# Reading a Helical Minibinder Against a Manganese Transport Regulator

The target is the manganese transport regulator from Mycoplasmatota.

Target sequence: MLNNHFFTFSESMKRDSKLTASEEDYIEMIYRLCVEGSGYTRVSDIAISLHVKPPSVSNMLKRLSQKKLIKHADYGTIELTDSGQEIGCYLLERHKIVERFLKILKIKDQQLFEDTEKIEHTISNETLESLRKLVLFFEHHDDLLQRFYNFTSVQQHKQ

Starting binder: SEKEKAYEEFMRLLRKMSDAIKRGDEEELRKLLEEFEKFLKENGMEDMRYTRPYYTAMRRVRGR

Predicted starting complex, target first:
Amino acid sequence: MLNNHFFTFSESMKRDSKLTASEEDYIEMIYRLCVEGSGYTRVSDIAISLHVKPPSVSNMLKRLSQKKLIKHADYGTIELTDSGQEIGCYLLERHKIVERFLKILKIKDQQLFEDTEKIEHTISNETLESLRKLVLFFEHHDDLLQRFYNFTSVQQHKQ
Amino acid sequence: SEKEKAYEEFMRLLRKMSDAIKRGDEEELRKLLEEFEKFLKENGMEDMRYTRPYYTAMRRVRGR
């Protein structure tokens, strides 16, 4: 059963919230850490998760704070603002949709991880919405998915 | 809580992977990668696997 947690952007995707790929990676990671933790994270957890040095994290957090996407809280913890949560949720869902699409194409292992990362930052929201529909369609119609695999295989196009 | 314990273990394993990467210890990294994947699956946390230490481990010990 499909979850209706798919997030559509209106305010977050406006010109004023434009993000670099690096900023997107940080917001997505902060979102993941906050959701799996207690609603906050810290510089050390971010640094480990992105495999970067703490000063780099601190510099990026300053930029994200200036964009009103994160805020500092008690005991040196970091939280997402409402805007930051909205963007983080979108970025995570985007990642999942691209990954599921590549899984349908039977892209596996290392290539799956690399290509998901390469693709997710470059596609428009319109493309993402269309891709989501394609993914959902094949996930709900296994018979058509099997026909797709039969068509693309090296075997004769027979049963 | 159980969620907090799972998060702490997630971070512990991730930290170990990061340290193994820094040392260049591929045998330990291979073992940690398997342990990490098992942990994520058992705890319904597969969405959390997309971290830089995991990505680097995949490249180094399973690269294709």

Every structure and every change in binding described here was computed, and none has been checked by experiment.

## Helix 3, helix 4 and the start of helix 1

The first round paired D47E on helix 3 with R59Y on helix 4, and computed binding stayed about level, so the starting design remained the working design. Binder D47 had made a salt bridge with target K96, while its backbone hydrogen-bonded to target R32. E47 kept the backbone bond and still lay against K96, but the salt bridge was no longer seen. R59 had only grazed target Q110 and E114, and Y59 settled against Q110. Since glutamate carries the same negative charge as aspartate, a small effect at position 47 is plausible.

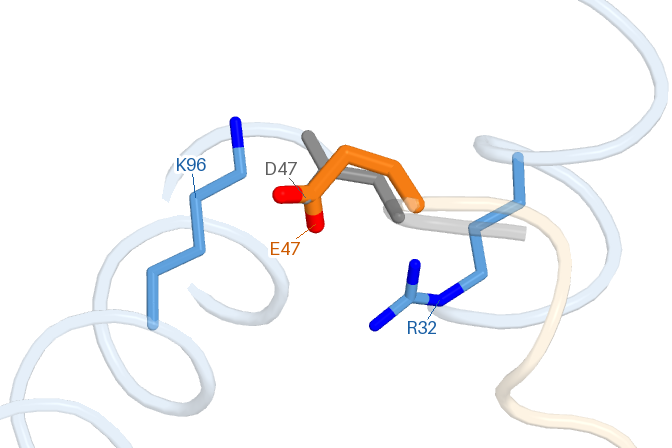
Close-up of D47E near target R32 and K96, with the old side chain in gray, the new one in orange and the target's residues in blue. Dashes in these pictures mark polar contacts in a single prediction; only those that persist from model to model count as bonds in the text.

The second round combined K3R, near the start of helix 1, with R52E on helix 4. The pair was predicted to diminish binding severely, and it was dropped. K3 had used its side chain to hydrogen-bond to the backbone of target V35, and it rested on target E36. R52 had formed a salt bridge with target D25, shared a backbone-to-backbone hydrogen bond with target S49, and packed against L50 and H51. With both mutations in place, the model gave no dependable placement of the binder. The likelier problem is R52E, which would set a negative charge where a positive one had faced D25, though this round alone can't separate the two.

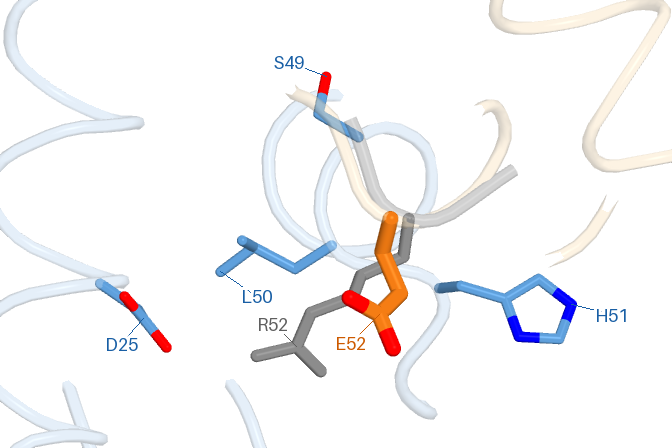
Close-up of R52E near target D25, S49, L50 and H51.

K3R returned in the third round, this time with Y55R on helix 4. This pair outperformed the working design in silico and replaced it. R3 now formed a salt bridge with target E36. Y55 had packed on target F113; R55 kept that contact and added salt bridges with target E114 and E117. Some contacts elsewhere were lost, including the salt bridge between binder R49 and target E99. New pairings between opposite charges probably helped, but the two mutations arrived together, so neither can claim the gain. The result also suggests that K3R was not what sank the previous round.

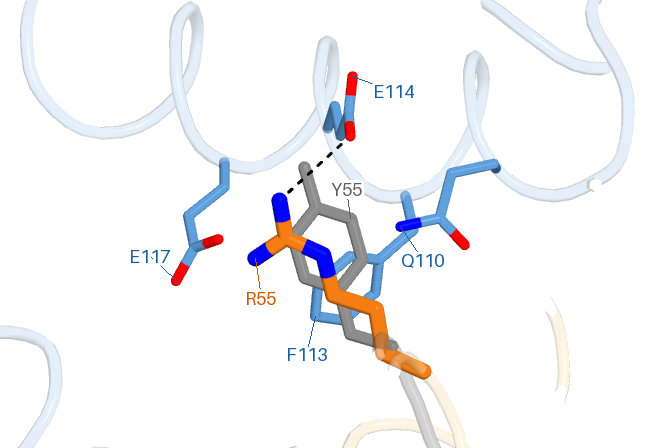
Close-up of Y55R near target Q110, F113, E114 and E117.

## Along helix 1 and out to the C-terminal tail

Two helix 1 positions changed next, through R3T + M11N. Computed binding went down sharply, and the working design kept R3 and M11. R3 had been paired with target E36, and M11 had packed on target D45 and I48. The variant had no trustworthy pose, so its new contacts can't be read. Threonine has no charge to offer E36, and asparagine is more polar than the methionine that had covered I48. Either loss could have contributed.

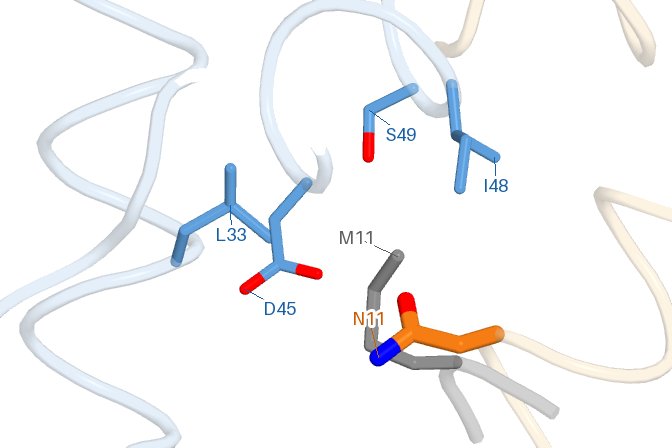
Close-up of M11N near target L33, D45, I48 and S49.

The fifth round made a single change, R55K, and was predicted to bind about as well as the working design, which stayed in place. K55 still packed on target F113 and kept the salt bridge with E117, but the one with E114 was gone. Elsewhere, R3 gained a side-chain hydrogen bond to the backbone of target G37, and binder E4 lost its hydrogen bond to target S38. The simplest inference is that a positive charge at position 55 matters more than which basic residue carries it.

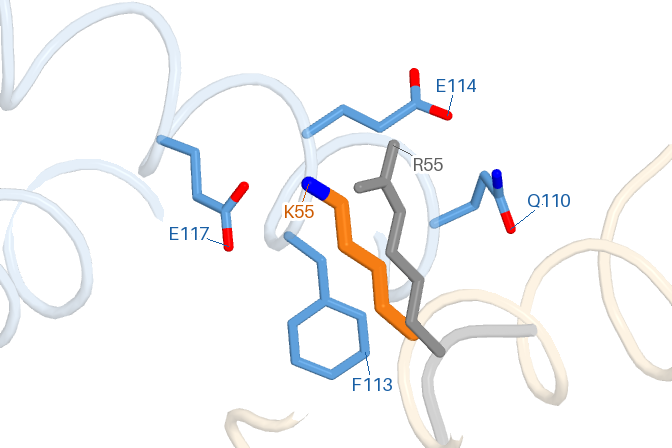
Close-up of R55K near target Q110, F113, E114 and E117.

R64H altered the binder's final residue, in the loop after helix 4. There was no clear predicted gain or loss, and R64 was retained. R64 had formed a salt bridge with target D109, whereas H64 did little more than brush Q110. Binder Y54 picked up packing on target F113, while R52 lost some of its packing on S49 and H51. The salt bridge at the tail seems to have added little to predicted binding.

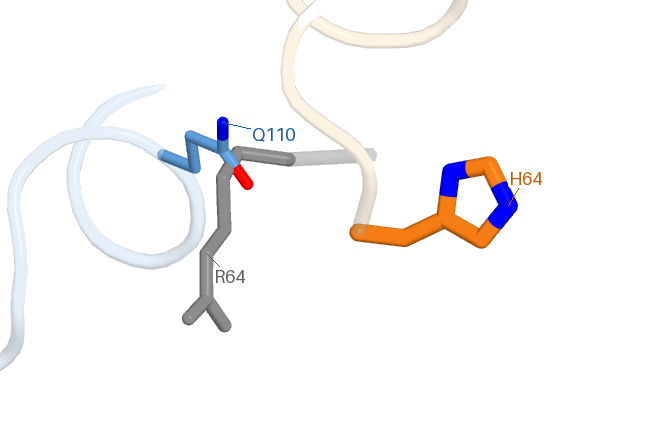
Close-up of R64H near target Q110, with the old binder laid onto the new pose.

In the seventh round, E4R on helix 1 came with R49F on helix 3. Computed binding held roughly steady, and neither mutation was carried forward. E4 had hydrogen-bonded to target S38, and R4 made no lasting contact with the target. Position 49 had no steady target contact in the working design, and phenylalanine found none either. It appears that the bond to S38 can be given up at little predicted cost, at least alongside R49F.

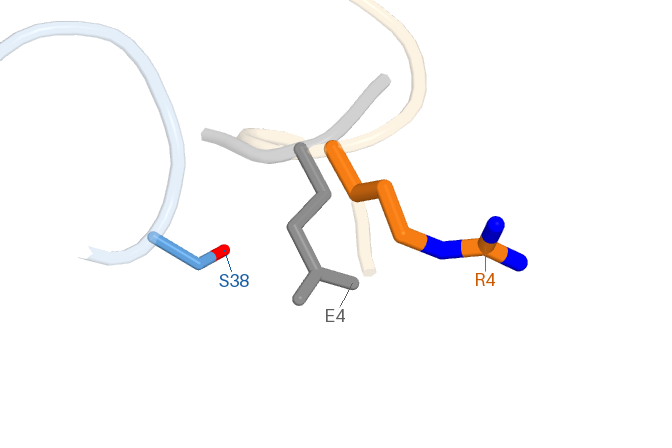
Close-up of E4R near target S38.

## From the E36–D45 side to the S49–H51 stretch

Y7K, in the first half of helix 1, was tested alone. It was predicted to bind far worse, so Y7 stayed. The tyrosine had packed on target L33, E36 and G37 and hydrogen-bonded to target D45. K7 kept only the packing on G37, adding a side-chain hydrogen bond to the backbone of target Y40. A regained salt bridge between binder R49 and target E99 did not make up the difference. Lysine has no aromatic ring, which probably explains the lost packing on the target's L33.

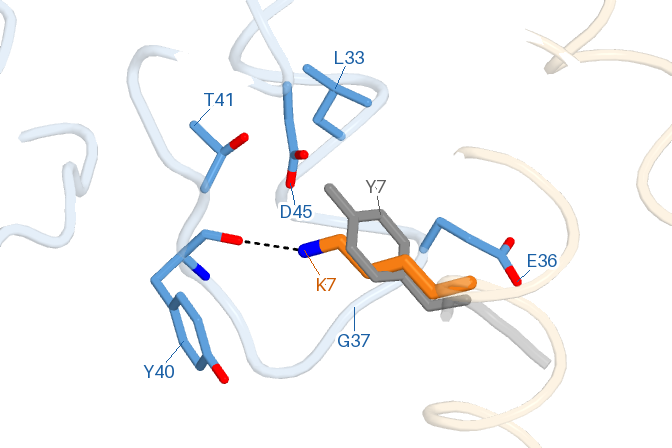
Close-up of Y7K near target L33, E36, G37, Y40, T41 and D45.

The ninth round replaced two arginines with leucine, R3L on helix 1 and R55L on helix 4. The result was a large predicted loss, and both arginines were kept. R3 gave up its salt bridge with target E36, and L3 scarcely met that residue. L55 still packed on target F113 but could no longer pair with E114 or E117. Binder R49 regained its salt bridge with target E99 and packed on F113, without rescuing the variant. Leucine is uncharged, so it leaves these target glutamates without partners; how the damage divides between the two positions is unknown.

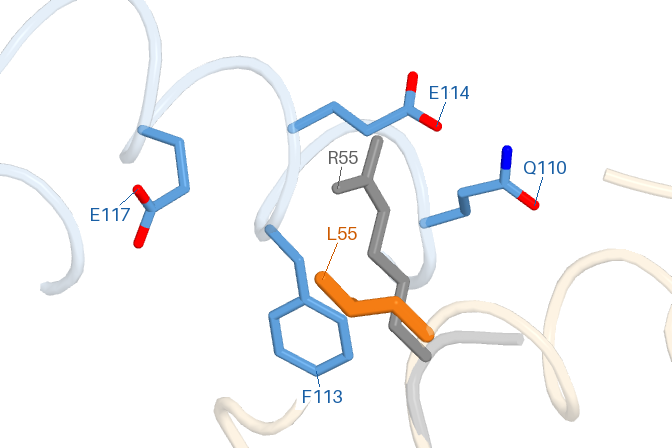
Close-up of R55L near target Q110, F113, E114 and E117.

Position 52 on helix 4 came up again with R52K, this time alone. In silico, it performed about as well as the working design, which did not change. R52 had formed the salt bridge with target D25, shared the backbone-to-backbone hydrogen bond with S49, and packed along S49, L50 and H51. K52 kept the backbone bond and the packing on L50 and H51, but not the salt bridge. Lysine is still positively charged, which may be why it was tolerated near D25 when the pair containing R52E was not.

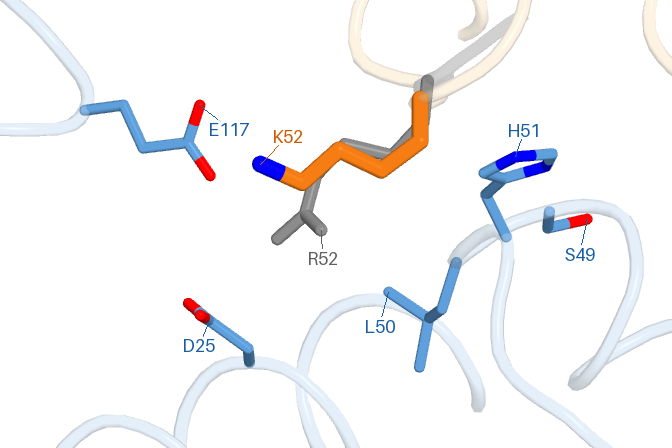
Close-up of R52K near target D25, S49, L50, H51 and E117.

Round eleven joined L33I on the binder's helix 2 to M45Q on helix 3. The pair underperformed badly in silico and was set aside. Binder L33 had no steady contact with the target, and neither did I33. M45 had packed on target E36, and Q45 formed a hydrogen bond with that same residue. These contacts don't explain so large a drop, and the round can't show which mutation caused it.

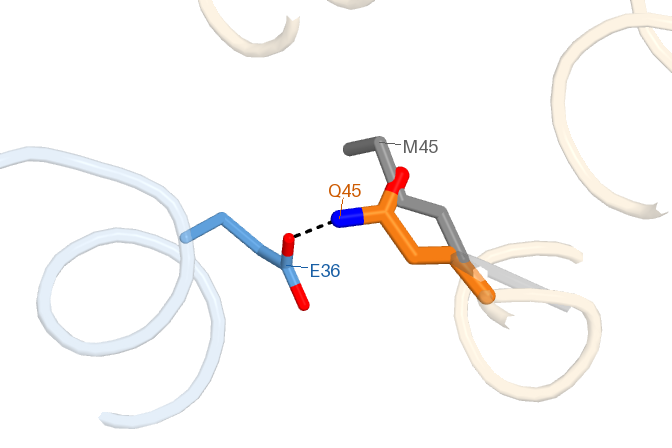
Close-up of M45Q near target E36.

## The I48 surface beneath helix 1

L14 sits on helix 1, where it packed on target I48 and S49. Replacing it in L14Y was predicted to diminish binding greatly, and the leucine stayed. The model found no reliable position for the variant, so there are no new contacts to compare. Tyrosine is larger than leucine and carries a polar hydroxyl, so it may simply not suit the space beside I48.

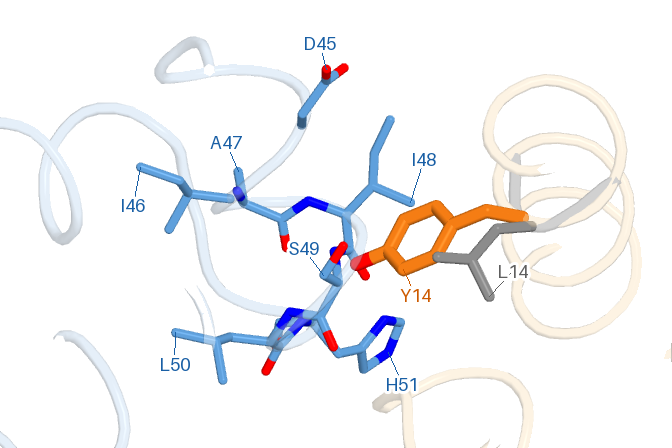
Close-up of L14Y near target D45, I46, A47, I48, S49, L50 and H51, with the variant laid onto the earlier design's pose.

The same position was then cut down to almost nothing with L14G. Computed binding again fell a long way, and L14 was kept. G14 made only marginal contact with target I48, and binder Y7 also lost its packing on the target's L33. Glycine has no side chain with which to cover I48, a likely reason for the loss.

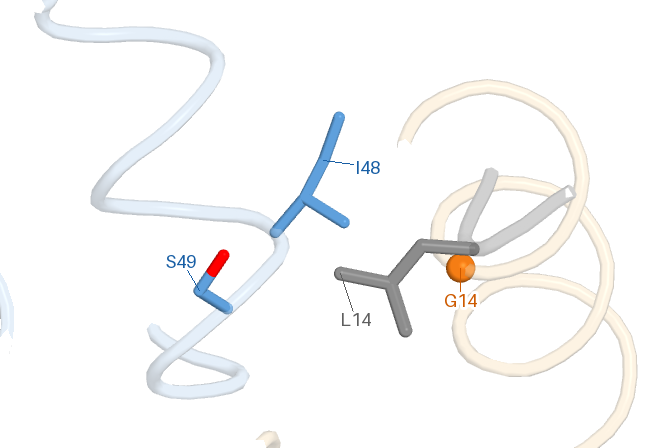
Close-up of L14G near target I48 and S49.

M11I + L14A changed two neighboring contact positions on helix 1. This pair, too, was predicted to bind much worse, and the working design was unchanged. M11 had packed on target D45 and I48, and L14 on I48 and S49. The model offered no pose firm enough to show what replaced those contacts. Alanine is much smaller than leucine, so weaker cover over I48 is a reasonable guess, but the share due to M11I remains unknown.

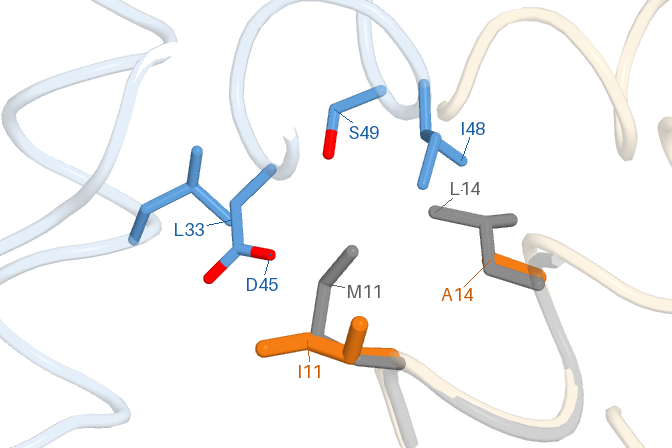
Close-up of M11I and L14A near target L33, D45, I48 and S49, with the variant laid onto the earlier design's pose.

Further along helix 1, S18I was tested alone. It was predicted to boost binding and became the new working design. S18 had just touched target H51, while I18 packed on both I48 and H51. Binder R49 also regained its salt bridge with target E99, though E4 lost its hydrogen bond to S38 and L14 its packing on S49. The larger, nonpolar isoleucine probably suits the surface around I48 better than the small, polar serine.

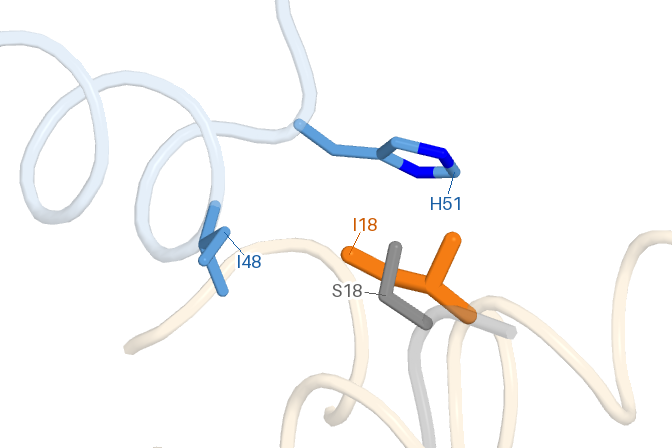
Close-up of S18I near target I48 and H51.

I18V then trimmed that new side chain slightly. Computed binding was essentially unchanged, and I18 stayed. V18 packed on the same two target residues, I48 and H51. Valine is also branched and nonpolar, which fits the similar result.

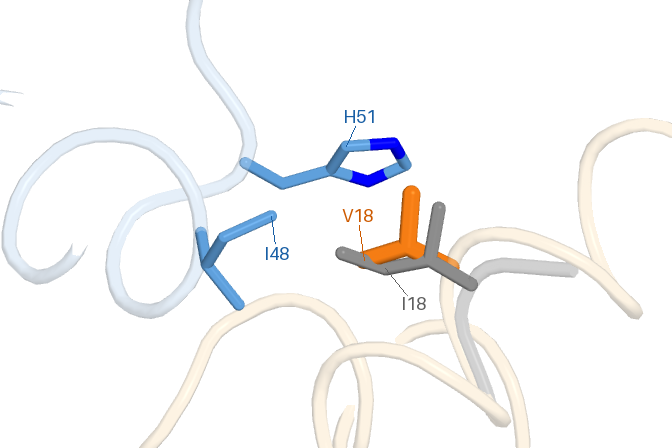
Close-up of I18V near target I48 and H51.

The best design overall was therefore the working design carrying K3R, Y55R and S18I. It is predicted to bind far better than the starting binder.

Final binder: SEREKAYEEFMRLLRKMIDAIKRGDEEELRKLLEEFEKFLKENGMEDMRYTRPYRTAMRRVRGR

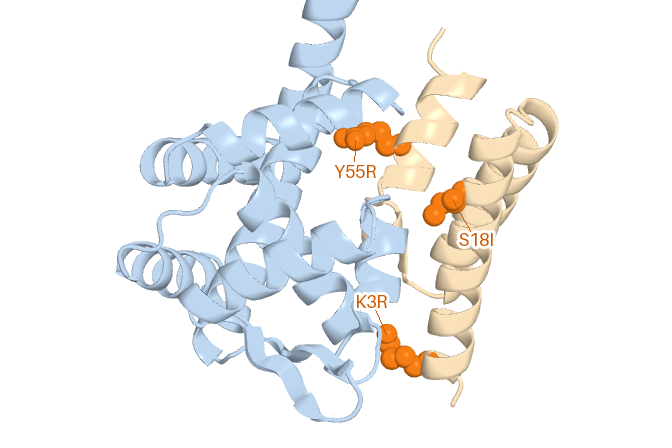
The whole final complex, with the target in pale blue, the binder in pale orange, and the side chains that differ from the start shown as orange spheres.

## What this target wants from a binder

The predictions favor a nonpolar strip on helix 1 facing target I48. Position 14 wants leucine: tyrosine and glycine each cost a great deal alone, and alanine did so in a pair. Position 18 favors isoleucine or valine over serine. Methionine is the safest choice at position 11, although its replacements were only tried in pairs. Position 7 favors tyrosine, which reaches both target L33 and D45, over lysine.

Around that strip, the target's acidic residues favor positive charge. Arginine or lysine serves at position 52, near D25, and at position 55, near E114 and E117. Arginine at position 3 can pair with E36, but its own contribution was never isolated. Glutamate at 52 and leucine at 3 and 55 are best avoided, with the caution that each was tested only in combination.

Other positions look more forgiving. Glutamate at 47, arginine at 4 and phenylalanine at 49 were tolerated in their pairs, as was histidine at 64 on its own. The L33I and M45Q pair is a warning that contacts alone do not foresee every loss. Binder M48, Y50 and M58 also touch the target, at R32, E99 and F113 among others, but they were never varied, so their importance remains untested even in silico.